The target, a DUF861 domain-containing protein from Subtercola: MTPMNEEFDRVRDTNTADAPWEPIDEVDVVGGHPSTRTLLLFESAGPVEAGIWEMSEGAARDVEVDEVCLILAGRASLAINDHPPVEIAAGSFVTLRAGDRTVWTVHQSLRKLYIVTTL

The starting design, a 71-residue minibinder: MSKEEIVELFKRAIAALRGGDTEMAEYLIQVAVRLIRQSPGDEEHFYQLGKRYFRRYPELRERFKRLIEEQ

In silico complex, binder last:
């Protein structure tokens, strides 16, 4: 993953082909053998980070930070806390709060644009 | 003690590390771990939350992990 060069990279290619897939720690896996990769697109001196996150087929639990994201591709179901799973696909907009306990169940490799804040 | 206080410490540690103040980053992680230990029953949740905040900061994540695992 390449640190952001904010002075010269105002338009960014979001292609993740060169970002390495990292297996999800087995303690967090709920099913299959999912991996993730991340491309950092923007990181301000202030509180904002934005990037592309992808998850391959499989299911994993996570604990979230304050985030909004737009699903760009793939198919998954997302369970947040005690709420029933919701199907998500390209065009889905998701809001997550710090401390949310999630389960991401990915049916077709999921790709999202995320924005996290450090409010 | 609240989740908000611990999250603020995670955020400040990241900001300190990004600003090159590794001593302040270390101090803030130590304070966060002490507060987490004062919340028995929630330690695993806060460990997972800190791990998520430090995902792109492996030095902080490993230090946080070691401090949580001590004792």

The target site includes acidic residues (Asp25, Asp28, Glu43, Glu49, Asp62), basic ones (Arg61, Arg101) and nonpolar surface (Leu40, Pro47, Val63, Val65, Leu119). Every statement about binding here rests on calculation, as do the structures, and none on experiment. Each variant edits the binder and is compared with the baseline, the best design so far. That is initially the starting design, which the modelling cannot place reliably on the target.

What comes of proline in place of Leu49, in helix 3, and glutamine in place of Arg56, in the following loop?

Prediction: a loss. The binder's position stays uncertain, so contacts cannot explain the result, though proline generally disrupts a helix.

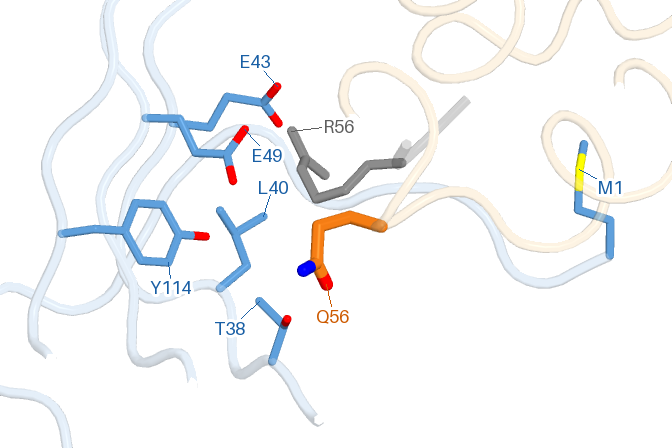
Glutamine in place of Arg56 near target Leu40, Glu43 and Glu49, with the old side chain gray, the new one orange and target residues blue. Each close-up shows one of several predicted models, with close polar atoms joined by dashes; some don't hold up in repeat predictions, and the text doesn't count them.

How does the binder fare with phenylalanine in place of Leu17, in helix 1, and glutamate in place of Gly41, in a loop?

Prediction: essentially no change. Neither the new ring nor the new acid makes lasting contact with the target, and the starting design remains the baseline.

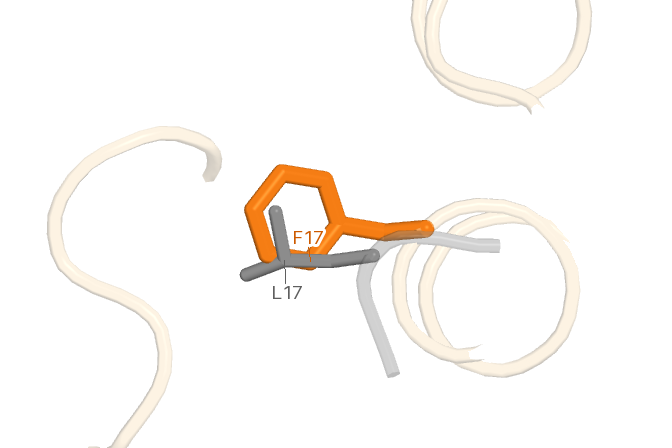
Phenylalanine in place of Leu17, with no target residue close enough to draw.

What about alanine in place of Leu49 and arginine in place of Lys51, both in helix 3?

Prediction: the pair brings a loss. One edit trims a nonpolar side chain and the other keeps a positive charge, but without a dependable binding mode there are no contacts to interpret.

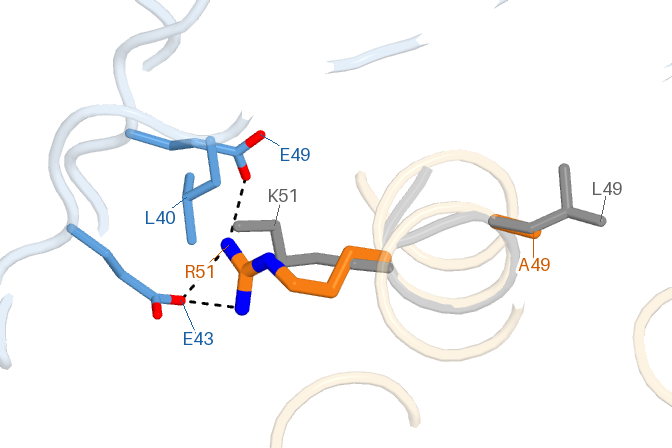
Alanine in place of Leu49 and arginine in place of Lys51, with the old binder laid onto the new pose and target Leu40, Glu43 and Glu49 drawn.

Suppose helix 1 takes leucine in place of Lys3, and helix 3 serine in place of Arg52?

Prediction: a large gain. The binder now has a defined position, with Ser52 hydrogen bonding to target Asp62 and the backbone of target Val63. Leu3 only grazes target Ala98. A small hydroxyl side chain may let helix 3 approach more closely than arginine allows, although the edits are not tested apart. Both enter the baseline.

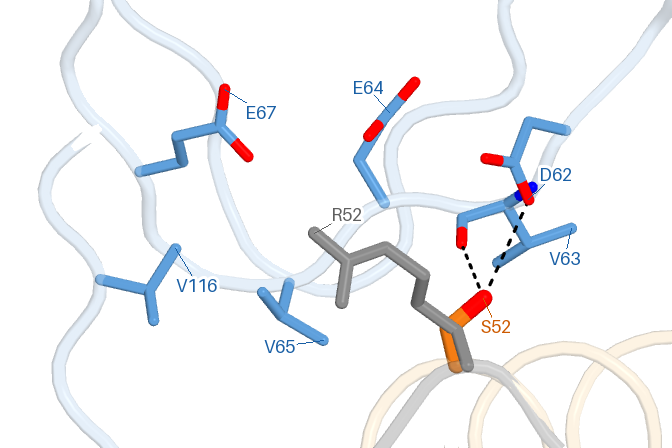
Serine in place of Arg52, beside target Asp62, Val63, Glu64 and Val65.

What is the effect of aspartate in place of Gln48, in helix 3, with phenylalanine in place of the loop residue Tyr57?

Prediction: about level with the baseline. Asp48 keeps glutamine's contact with target Val63 and adds a salt bridge to target Arg61. Phe57, lacking a hydroxyl, gives up tyrosine's hydrogen bond to target Glu43. The effects may cancel, and neither edit is kept.

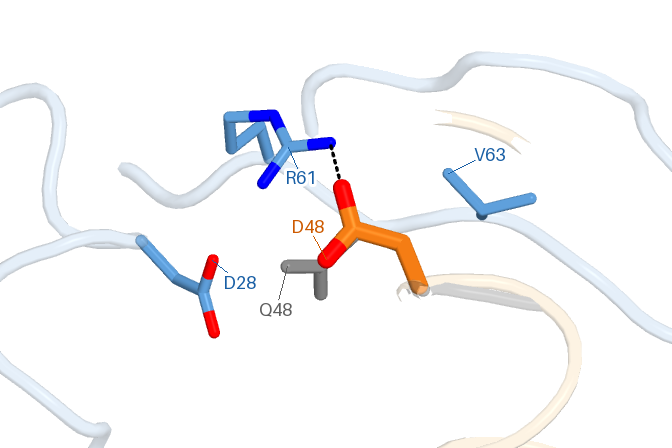
Aspartate in place of Gln48, near target Asp28, Arg61 and Val63.

What happens with valine in place of both Lys11, in helix 1, and Arg56?

Prediction: this variant shows a loss. Lys11 pairs with target Asp66 and lies along Thr118 and Leu119, whereas Val11 meets target Pro47. Arg56 rests on target Leu40 and pairs with Glu49, whereas Val56 only skims the surface. Binder Arg55 also loses its salt bridge to target Asp62. New contacts, from binder Leu49 to target Ala98 and binder Lys51 to target Asp25, apparently do not compensate.

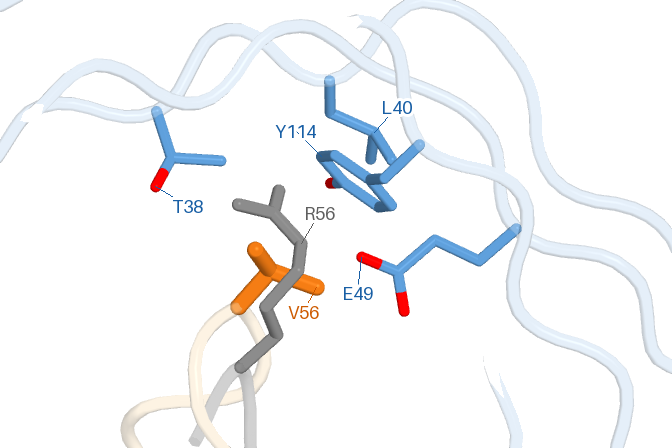
Valine in place of Arg56, near target Thr38, Leu40, Glu49 and Tyr114.

Where does histidine in place of Arg18, in helix 1, with alanine in place of Ser52, leave the design?

Prediction: at a loss against the baseline. Arg18 reaches target Glu43 and hydrogen bonds to the backbone of Ser44, while the shorter histidine just leans on target Ala45. Ala52 loses serine's hydrogen bonds, and binder Arg55 again parts from target Asp62. Small size alone may be insufficient at position 52, though histidine could share the blame.

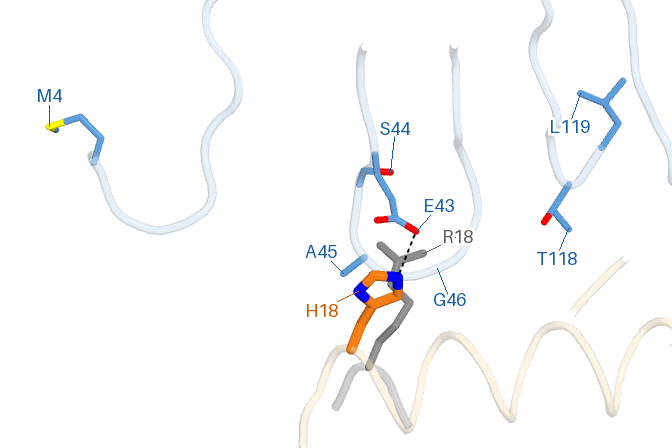
Histidine in place of Arg18, near target Glu43, Ser44 and Ala45.

How does helix 3 respond to tyrosine in place of Leu49 and methionine in place of Ser52?

Prediction: with a large loss. In the baseline, leucine sits against target Val63 and serine bonds to that residue's backbone and to target Asp62. With both enlarged, the binder has no settled position, plausibly because this close approach leaves little spare room.

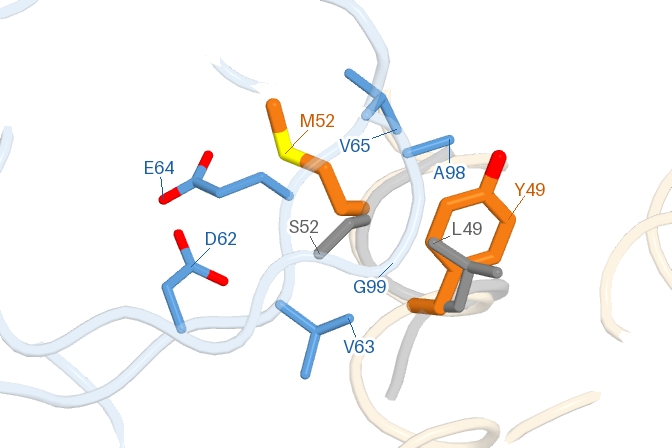
Tyrosine in place of Leu49 and methionine in place of Ser52, near target Asp62, Val63 and Val65.

What if helix 1 carries glutamate in place of Lys11 and glycine in place of Ile14?

Prediction: a large loss follows. Glu11 stays against target Thr118 and Leu119 and bonds to the latter's backbone, but cannot pair with target Asp66. Gly14 loses isoleucine's light touch on target Thr118. Binder Arg18 also lets go of target Glu43 and Ser44, and binder Tyr57 of target Glu43, suggesting that this whole side of the interface shifts.

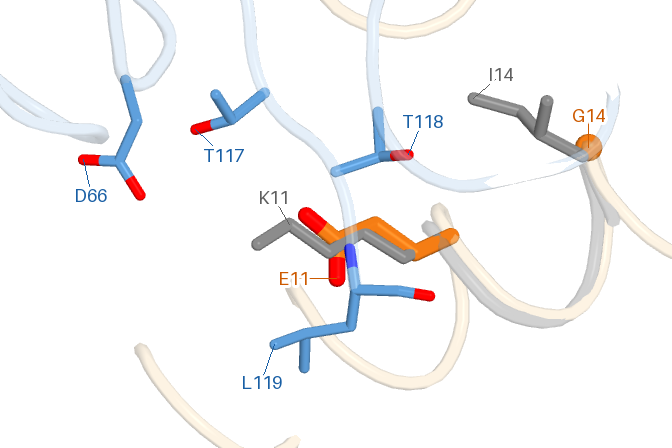
Glutamate in place of Lys11 and glycine in place of Ile14, near target Asp66, Thr118 and Leu119.

What do we expect from aspartate in place of Leu49 and lysine in place of Arg56?

Prediction: a loss, and a large one. The binder can no longer be placed with confidence. Lysine keeps the charge that Arg56 offers target Glu49, though not the same shape. Aspartate puts a charge where leucine covers nonpolar target Val63, making it the likelier cause on chemical grounds.

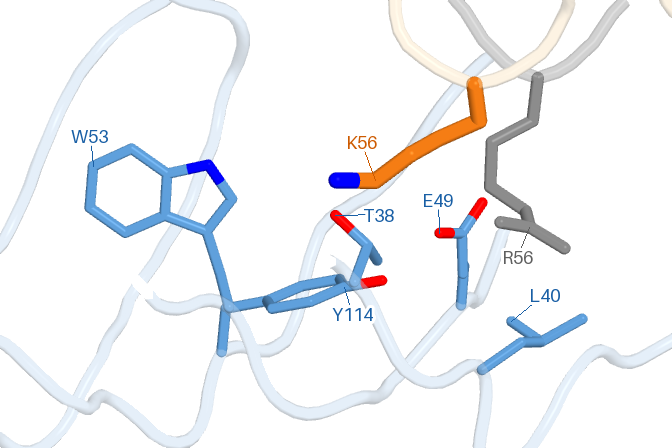
Lysine in place of Arg56, near target Leu40, Glu49 and Tyr114.

And tyrosine in place of His45 with arginine in place of Gln48, a turn apart in helix 3?

Prediction: a gain. Like histidine, Tyr45 lies against target Val63, Gly99 and Arg101 and bonds to the Gly99 backbone, although the hydrogen bond to Arg101 disappears. Arg48 retains the contact with target Val63 and reaches further, forming a salt bridge with target Asp28 and a hydrogen bond to the backbone of Val27. It also lies against target Arg61, despite their like charges. Binder Lys51 now pairs with target Asp25. Engaging this acidic patch may explain the improvement, and both edits join the baseline.

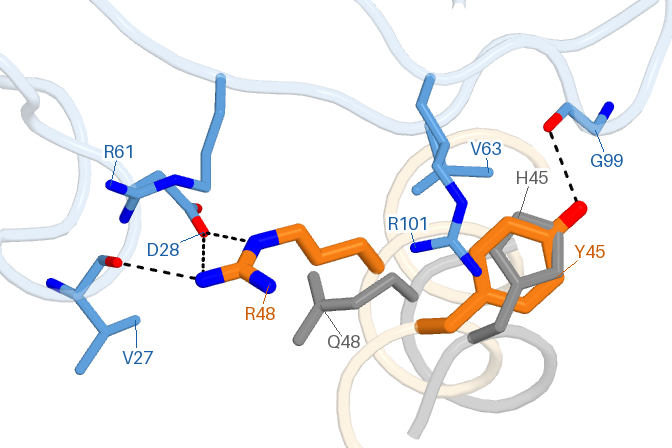
Tyrosine in place of His45 and arginine in place of Gln48, among target Val27, Asp28, Arg61, Val63, Gly99 and Arg101.

What follows from glutamate in place of Tyr45 and lysine in place of Tyr53, also in helix 3?

Prediction: the outcome is a large loss. Tyr45 covers target Val63, Gly99 and Arg101, and Tyr53 covers target Val65 and Thr118. With flexible, charged side chains instead, no reliable binding mode emerges, probably for want of the rings' broad surfaces.

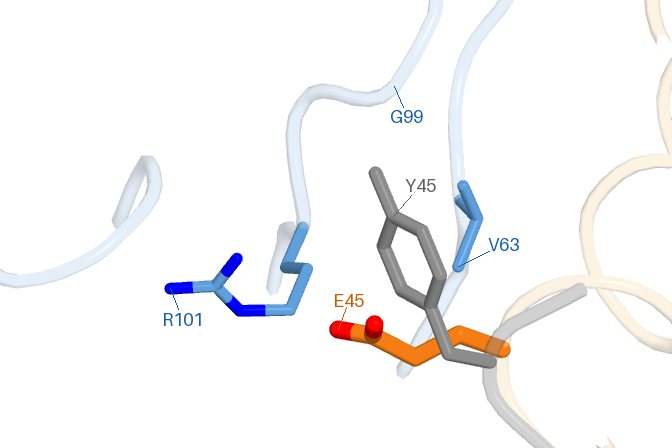
Glutamate in place of Tyr45, near target Val63, Gly99 and Arg101.

How about aspartate in place of Tyr45, together with glutamine in place of Arg48?

Prediction: again a large loss. Asp45 forms a salt bridge with target Arg101 but abandons Val63 and Gly99. Gln48 touches target Val63 alone, losing arginine's links to Val27 and Asp28. The new charge pair seems a poor exchange for the ring's coverage and arginine's reach.

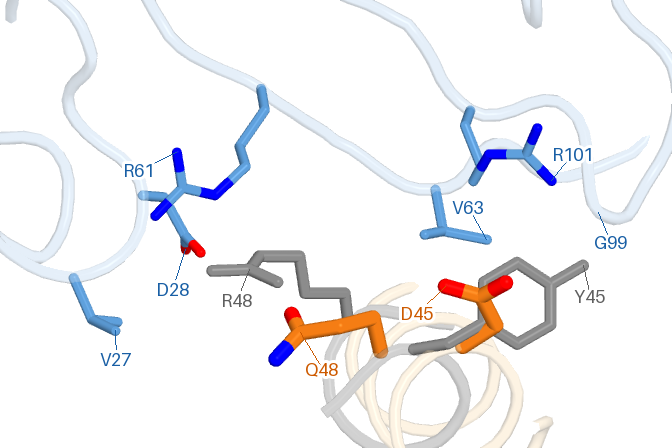
Aspartate in place of Tyr45 and glutamine in place of Arg48, near target Asp28, Arg61, Val63 and Arg101.

What does glutamate in place of Tyr45 do alongside methionine in place of Tyr53?

Prediction: the design takes a large loss. Glu45 touches target Val63 and Arg101 but loses Gly99, and Met53 keeps target Val65 but loses Thr118. In the binder's loop, Arg56 leaves target Leu40 and Tyr57 loses its bond to target Glu43. Binder Val7 gains contact with target Ala98 and binder Lys11 pairs with target Asp66, apparently to little avail. Every variant with an acid at position 45 fares poorly, though each carries another edit.

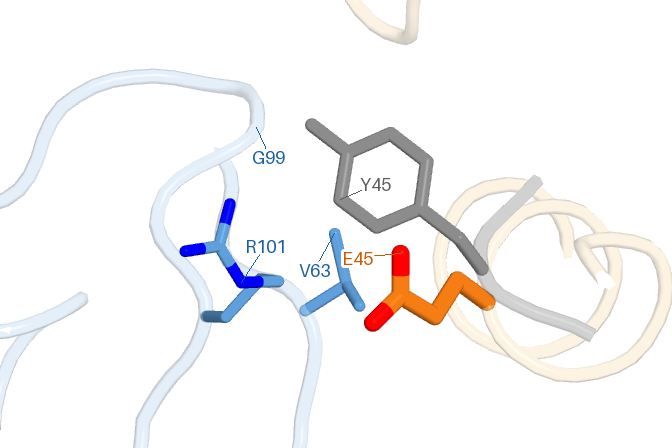
Glutamate in place of Tyr45, with target Val63, Gly99 and Arg101 drawn.

What results from lysine in place of Arg18 and valine in place of Leu49?

Prediction: a large loss, despite the similar chemistry. Lys18 keeps the salt bridge to target Glu43 and the bond to the Ser44 backbone, adding one to Gly46 while losing contact with Leu119. Val49 still meets target Val63. The contacts do not explain so large a drop, although valine is generally less suited to a helix than leucine.

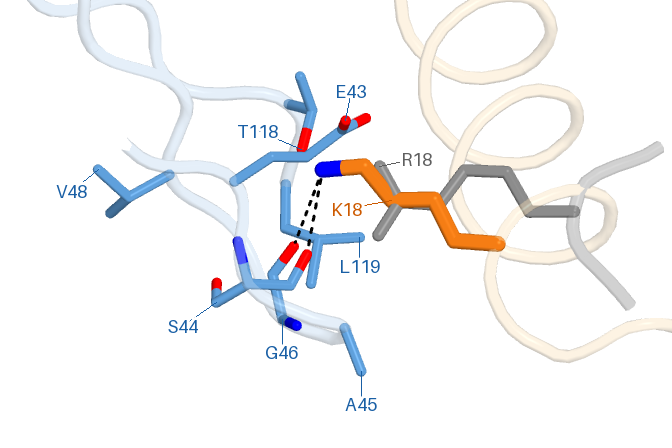
Lysine in place of Arg18, near target Glu43, Ser44, Gly46 and Leu119.

What happens in helix 1 with alanine in place of Val7 and glycine in place of Lys11?

Prediction: a gain. Val7 brushes target Ala98, and Ala7 brushes target Thr118 instead. Gly11 trades lysine's packing against target Thr118 and Leu119 for faint contact with them and Pro47. Meanwhile, binder Arg12 settles against target Leu119, and binder Ile14 against target Pro47 and Thr118. Removing bulk may let the helix sit closer, which valine or glutamate at position 11 would not allow. Both edits are kept.

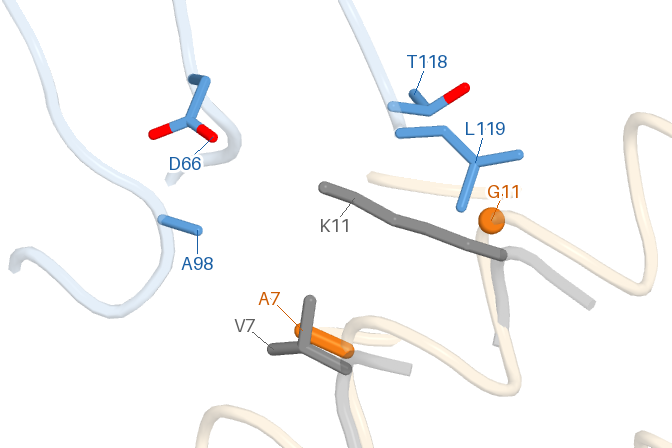
Alanine in place of Val7 and glycine in place of Lys11, near target Asp66, Ala98, Thr118 and Leu119.

This variant is the best overall, a large predicted gain over the start with a confidently modelled interface. It carries the edits Leu3, Ala7, Gly11, Tyr45, Arg48 and Ser52.

Its sequence: MSLEEIAELFGRAIAALRGGDTEMAEYLIQVAVRLIRQSPGDEEYFYRLGKSYFRRYPELRERFKRLIEEQ

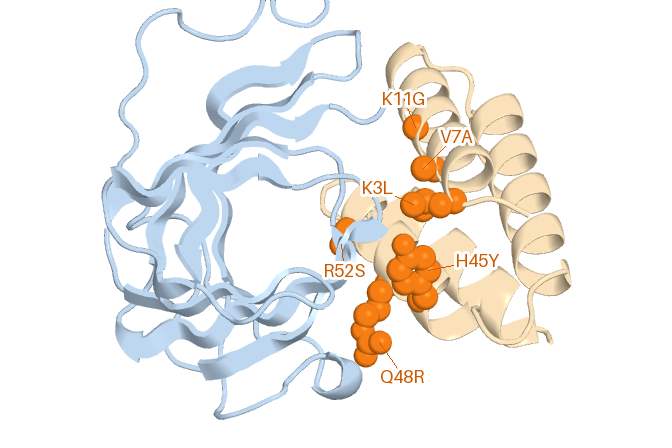
The final complex, with the target pale blue, the binder pale orange and side chains that differ from the start as orange spheres.

So what does this target want? The predictions favor a binder whose helix 3 centres on target Val63, with an aromatic ring at 45, leucine at 49, a small hydroxyl side chain at 52 for target Asp62 and the Val63 backbone, and tyrosine at 53 over target Val65 and Thr118. Around this core they favor long, positive side chains: binder Arg48 and Lys51 toward target Asp25 and Asp28, and binder Arg18 and Arg56 toward the patch formed by target Glu43 and Glu49, where binder Tyr57 adds a hydrogen bond. In helix 1, they favor small residues at 7 and 11, with Ile14 against target Pro47 and Thr118.

They disfavor acids at 45, charge or added bulk at 49, long side chains at 52, and shortening Arg18 or Arg56. Because the edits come in pairs, each preference is an inference.